Mutational trials of a minibinder against a helix-turn-helix transcriptional regulator

The target is a helix-turn-helix transcriptional regulator from Pseudomonadota.

Target sequence: MAKSYQIDDCPVARTLDLIGERWTLLLLRDLLLHGPRRFQDFQASLPGVAPNTLSARLKTMEDNGLVRREMYSERPPRLEYVLTDKGKSLGPVVKAMREWGSKHR

Starting binder sequence: MKLSIFEVLRLFKAYLKEYFKKELGVDIEFQPYDDVEMIYYFIKENGIYIDLDDLYEAFEKFYDKENQ

Predicted complex (target, then binder):
Amino acid sequence: MAKSYQIDDCPVARTLDLIGERWTLLLLRDLLLHGPRRFQDFQASLPGVAPNTLSARLKTMEDNGLVRREMYSERPPRLEYVLTDKGKSLGPVVKAMREWGSKHR
Amino acid sequence: MKLSIFEVLRLFKAYLKEYFKKELGVDIEFQPYDDVEMIYYFIKENGIYIDLDDLYEAFEKFYDKENQ
């Protein structure tokens, strides 16, 4: 369940309720850069994240309609994470963060 | 109609919970969102050795059985 800042009528706060938890923006970045990703792909990209934290973040992202899980293999059955249209619409936000971060090393 | 991977995951977690409790006396709590990767993590966290490929093979066999 996404955390609430309890600030009514603040679009930035509403956005933070969806993406403000640690790791979430980096997961979005991976999905925007690479397309569909498996759980182990996130672990390789983010070696500091504990598996249960990663799972909790992905669950929150799915609950908020940013990602969905799709079966990509039948033998064996395997899942991957894919951005929804809502999730993809955060691309400009991630891009702005990348540009700012590049300038302020 | 074929059961979804998510429905089969729910059944597989229930099966594994009962199996480990009965065979090893270990009560493992899997979460509703847990897929095979998280199942593997929790099994290891409870001190039980398992090969991830063997777990996927077990899941595949379970999946096939449920969708016969």

All structures and binding changes here come from computational evaluation of predicted interfaces, not from measurement.

Trial 1 combines Y41F in binder helix 2 with E60V in helix 3, and predicted affinity decreases sharply. In a shifted pose, F41 adds target F39, Q40 and Q43 to the tyrosine's contact with target P51. The short, uncharged V60 gives up a salt bridge to target R75 and packing against target P76 and P77. That loss may outweigh the gain, though the two effects are not separated.

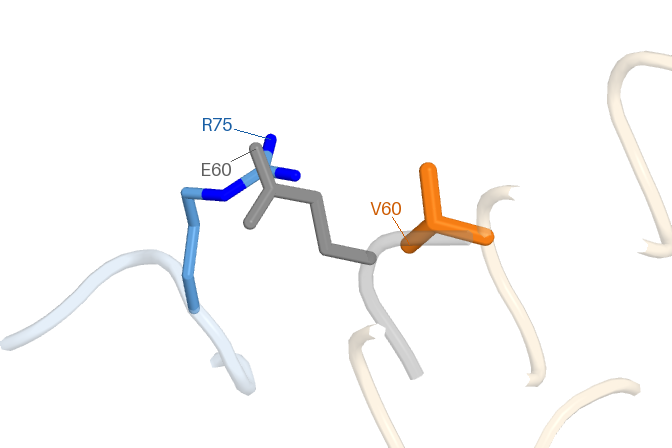
E60V beside target R75, with the old binder laid onto the new pose, the old side chain gray, the new one orange and the target residue blue. In every panel, a dashed line is a polar contact in that particular model; only those that persist from model to model count as bonds in the text.

Trial 2, D64L in helix 3, ranks far worse than the incumbent, still the starting design. The aspartate pairs with target R75, whereas leucine finds no lasting partner. The pose shifts and binder I5 and F6 leave target L79, suggesting that the charge pair helps position the starting binder.

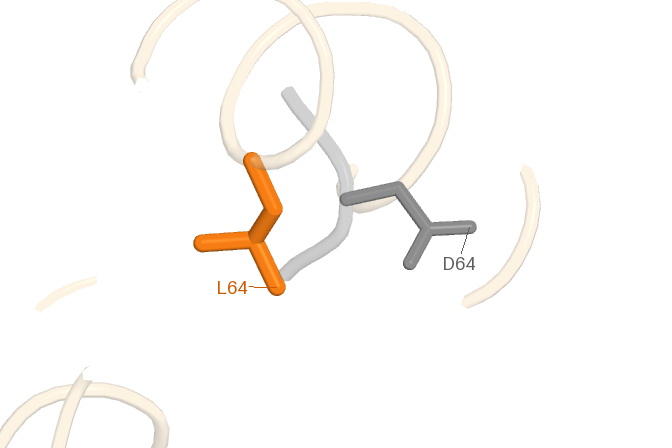
D64L, with the old binder laid onto the new pose and no target residue near enough to draw.

In trial 3, F6D in helix 1 is computed to be strongly unfavorable. The phenylalanine rests against target R69 and L79, and the variant cannot be placed reliably. A small, charged side chain is probably a poor substitute for a ring beside leucine.

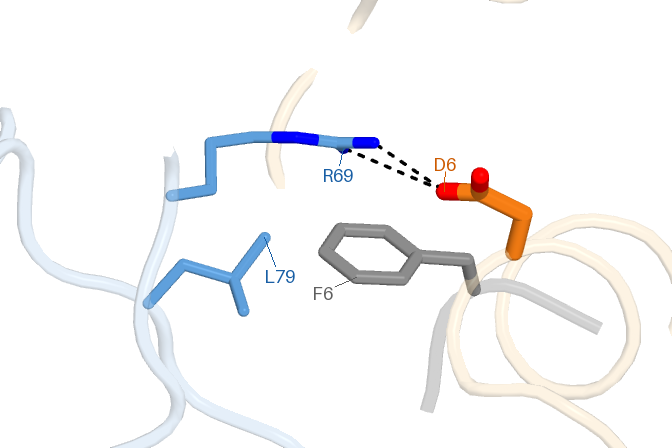
F6D with target R69 and L79.

Trial 4 pairs Y41D with E60K and is predicted to be very harmful. No dependable pose emerges. The first mutation removes a ring from target P51, and the second puts a positive charge where an acid paired with target R75. Either could be responsible.

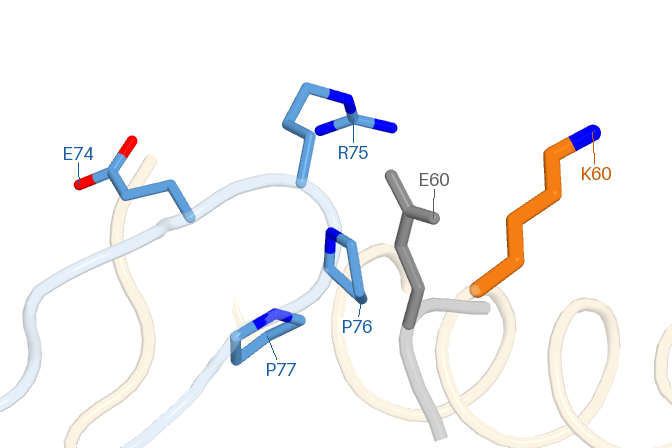
E60K with target E74, R75, P76 and P77, the variant laid onto the earlier design's pose.

With D35S, in the loop before binder helix 2, trial 5 ranks far worse. The aspartate only grazes target L79 and Y81, and the serine only grazes target F39. Nearby, however, binder Y33 loses its backbone hydrogen bond to target R69, so the cost may be indirect, through the seating of the loop.

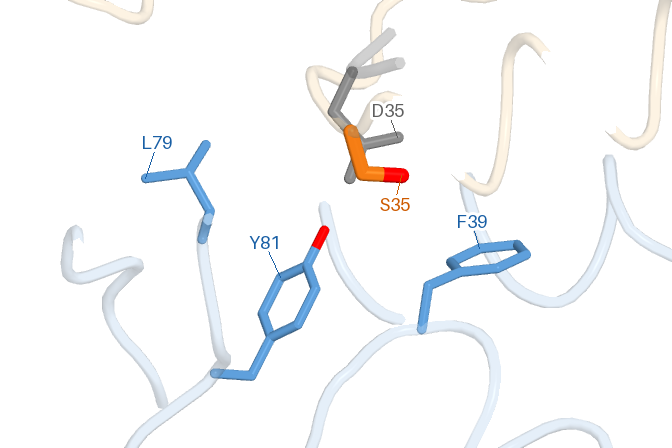
D35S with target F39, L79 and Y81.

Trial 6 makes E37D in helix 2, and predicted affinity increases. The glutamate lies against target F39, while the aspartate, one methylene shorter, forms a hydrogen bond to target Y72 and a salt bridge to target R78. The pose also shifts: binder V8 and L9 reach target P77, binder Y33 hydrogen-bonds to target Y81, and binder F6 leaves its partners. The gain may reflect this whole rearrangement. The variant becomes the incumbent.

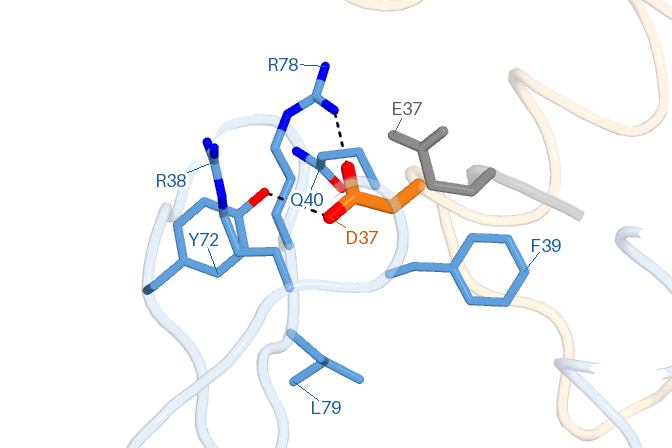
E37D with target R38, F39, Q40, Y72, R78 and L79.

Trial 7 introduces D37A and, in helix 3, Y56W, a pair computed to be highly unfavorable. Alanine touches target F39 but cannot keep the polar bonds to target Y72 and R78. Tryptophan meets target R75, P76 and P77 as tyrosine does. Losing the carboxylate is a plausible cost, but the larger ring may also contribute.

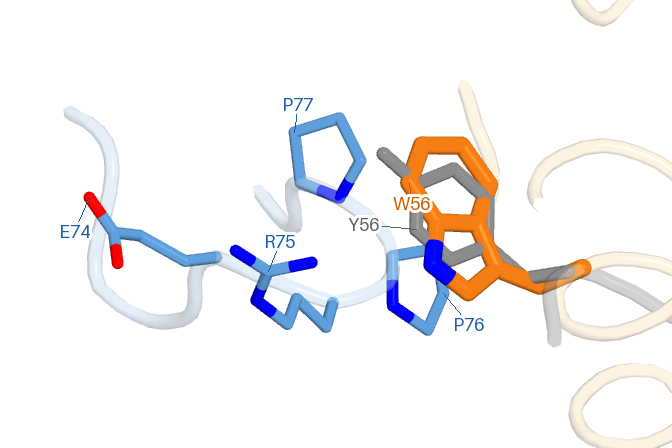
Y56W with target E74, R75, P76 and P77.

In trial 8, Y40D in helix 2 and D53E in helix 3 together rank better. Binder Y40 has no persistent contact, whereas D40 forms a salt bridge to target R78. The longer E53 keeps its predecessor's bridge to that arginine and also reaches target P76. With binder D37, acids now cluster around one positive side chain, which may explain the gain, although neither mutation is tested alone. Both are carried forward.

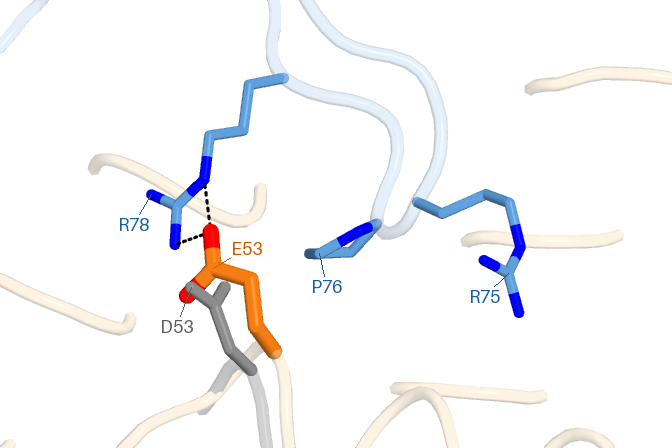
D53E with target R75, P76 and R78.

Trial 9 changes helix 2 with M38N and Y41M, and predicted affinity decreases greatly. In the incumbent, M38 contacts target F39 and S55, and binder Y41 covers target F39, Q43 and P51. The variant's placement is uncertain. A short, polar asparagine may suit this largely nonpolar patch poorly, but its effect cannot be separated from that of Y41M.

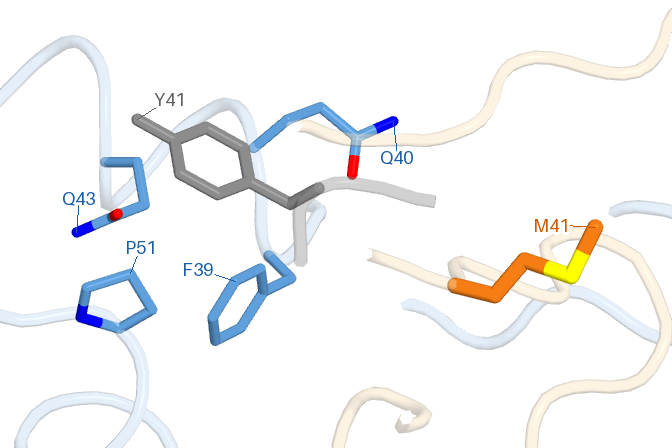
Y41M with target F39, Q40, Q43 and P51, the variant laid onto the earlier design's pose.

Trial 10 tests Y56W alone, and it ranks far worse. Either ring contacts target R75, P76 and P77, but with tryptophan, binder V8, L9 and F12 lose their hold on the two prolines. The bulkier ring appears to displace helix 1 from this target loop, and new contacts, such as binder L52 with target P76, do not seem to compensate.

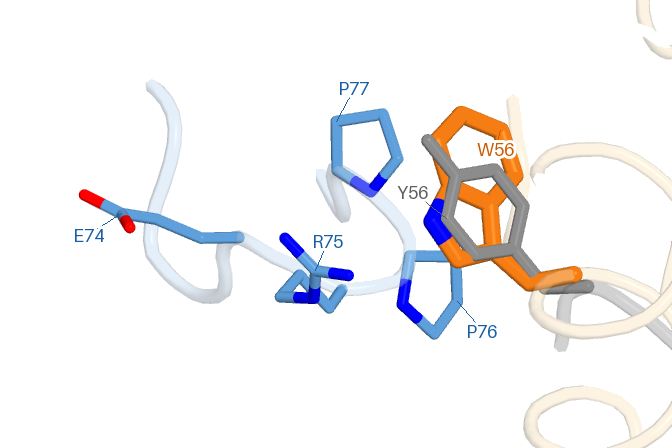
Y56W beside target E74, R75, P76 and P77.

In trial 11, the loop mutation Y33E together with D37F is predicted to be severely harmful. Binder Y33 sits against target L58, K59, R69 and Y81 and hydrogen-bonds to target E62 and Y81. Glutamate would remove that ring and bring like charge near target E62, while phenylalanine cannot replace the salt bridge from binder D37 to target R78. With no reliable pose for the variant, both explanations remain inferences.

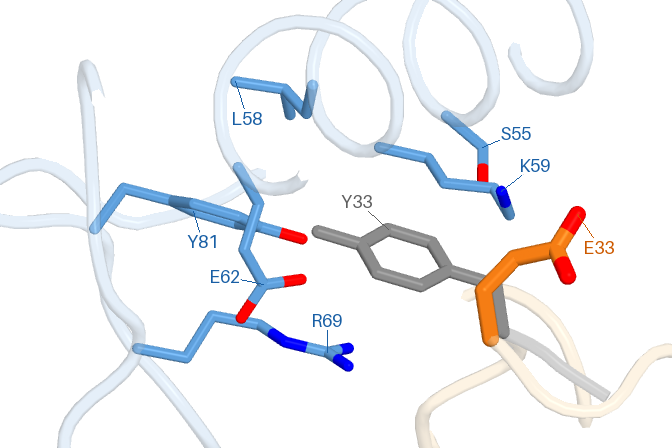
Y33E with target S55, L58, K59, E62, R69 and Y81.

Trial 12 restores two starting residues through D37E and E53D, and predicted affinity decreases. Both acids still pair with target R78, and binder E37 keeps the hydrogen bond to target Y72. Packing is lost, however, between binder position 53 and target P76, binder Y33 and target Y81, and binder M38 and target S55. Side-chain length thus seems to matter even when charge is preserved.

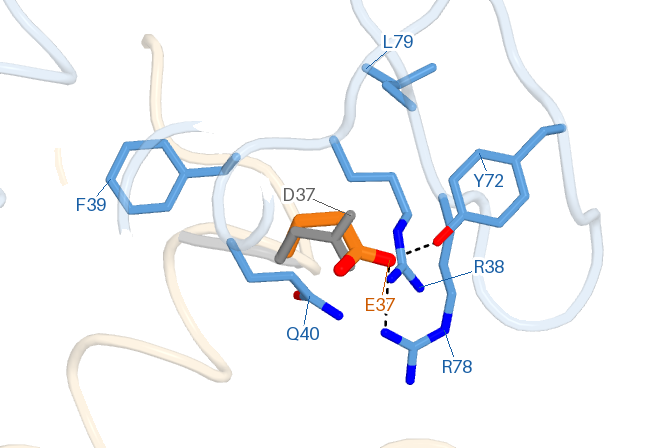
D37E with target R38, F39, Q40, Y72, R78 and L79.

Trial 13, V8F in helix 1 with D35S, is computed to be strongly unfavorable. Serine gives up the salt bridge that D35 now makes to target R69 and only brushes target L79. Binder F8 stays against target P77, but binder I5, L9 and F12 lose contacts, possibly through crowding. Serine was also costly in trial 5, though its share here is unknown.

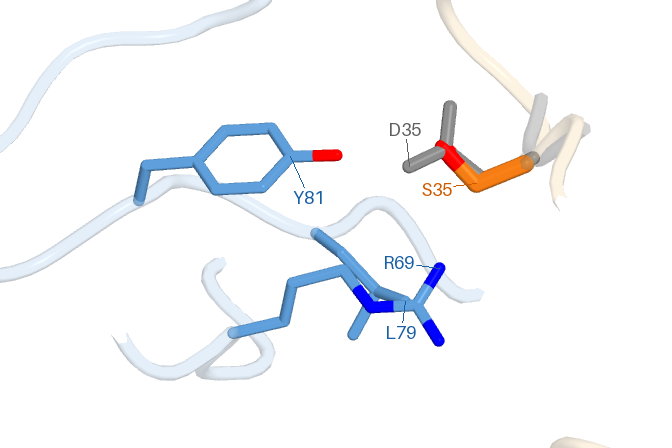
D35S with target R69, L79 and Y81.

In trial 14, I5V in helix 1 is predicted to be harmless, ranking about level with the incumbent. The smaller valine retains target P77 but no longer reaches target M71, suggesting that the latter contact contributes little. The incumbent keeps I5.

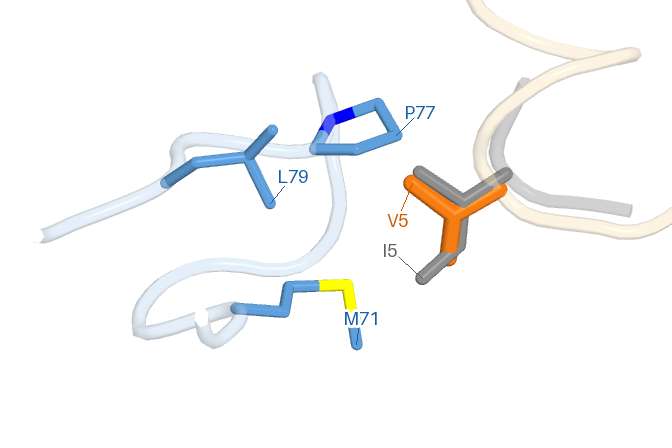
I5V with target M71, P77 and L79.

Trial 15 combines D37E with M38W and ranks far worse. Glutamate keeps the bonds to target Y72 and R78 and adds a hydrogen bond to target Q40. Tryptophan touches target F39 but not S55, and binder D35 loses target R69 and L79. The two larger side chains may unseat the neighboring binder loop, at a cost the extra bond does not repay.

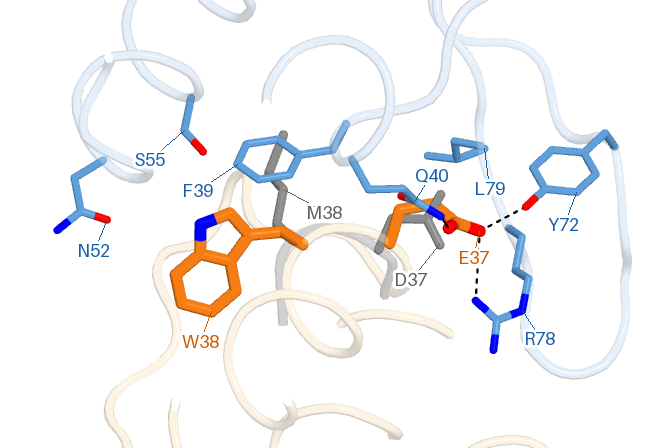
D37E and M38W with target F39, Q40, N52, S55, Y72, R78 and L79.

With Y41A in trial 16, predicted affinity is essentially unchanged. Alanine still touches target F39 and P51, though not Q43, while binder F42 and E45 gain contacts with target N52 and P51, respectively. The ring appears dispensable here, perhaps because its neighbors compensate. The mutation is not carried forward.

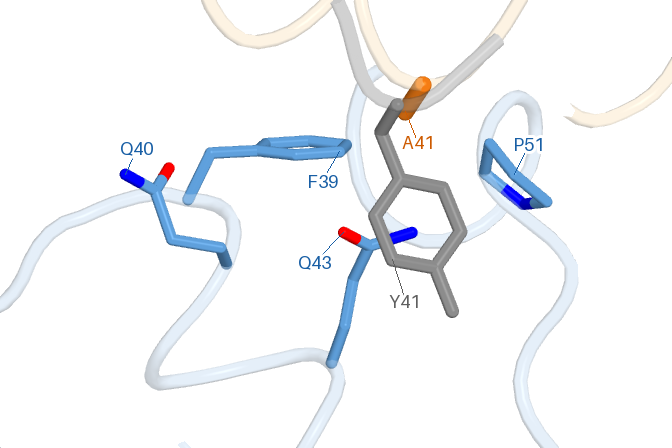
Y41A with target F39, Q40, Q43 and P51.

The best design overall is that of trial 8, carrying E37D, Y40D and D53E. It ranks better than the start, and its interface is predicted with confidence.

Final binder sequence: MKLSIFEVLRLFKAYLKEYFKKELGVDIEFQPYDDVDMIDYFIKENGIYIDLEDLYEAFEKFYDKENQ

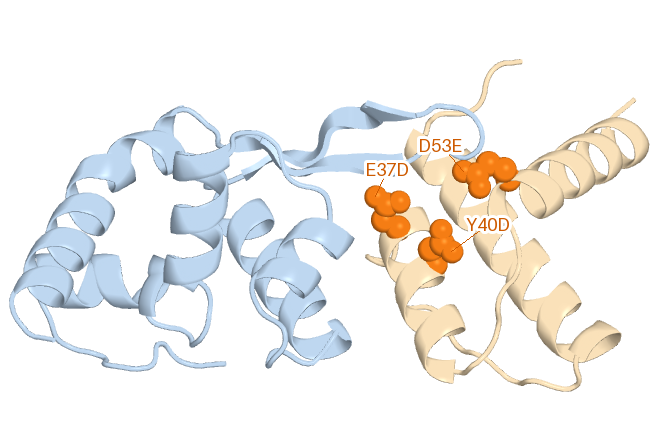
The whole final complex, with the target pale blue, the binder pale orange and the side chains that differ from the start as orange spheres.

The predictions favor a binder that meets the target's arginines with acids: D37, D40 and E53 around target R78, binder D35 at target R69, and binder E60 at target R75. Length appears to count, with binder D37 and E53 preferred over the reverse pairing. The favored design also places binder Y33 among target L58, E62, R69 and Y81, a flexible methionine at binder position 38 against target F39, and binder V8, L9, F12 and Y56 around target P76 and P77. Binder positions 5 and 41 tolerate valine and alanine, respectively. The predictions disfavor tryptophan at binder position 56, serine at 35 and, at least in the starting design, F6D and D64L. They also disfavor removing the acid at binder position 37 or 60 and replacing binder Y33 or M38, although that evidence comes only from paired mutations.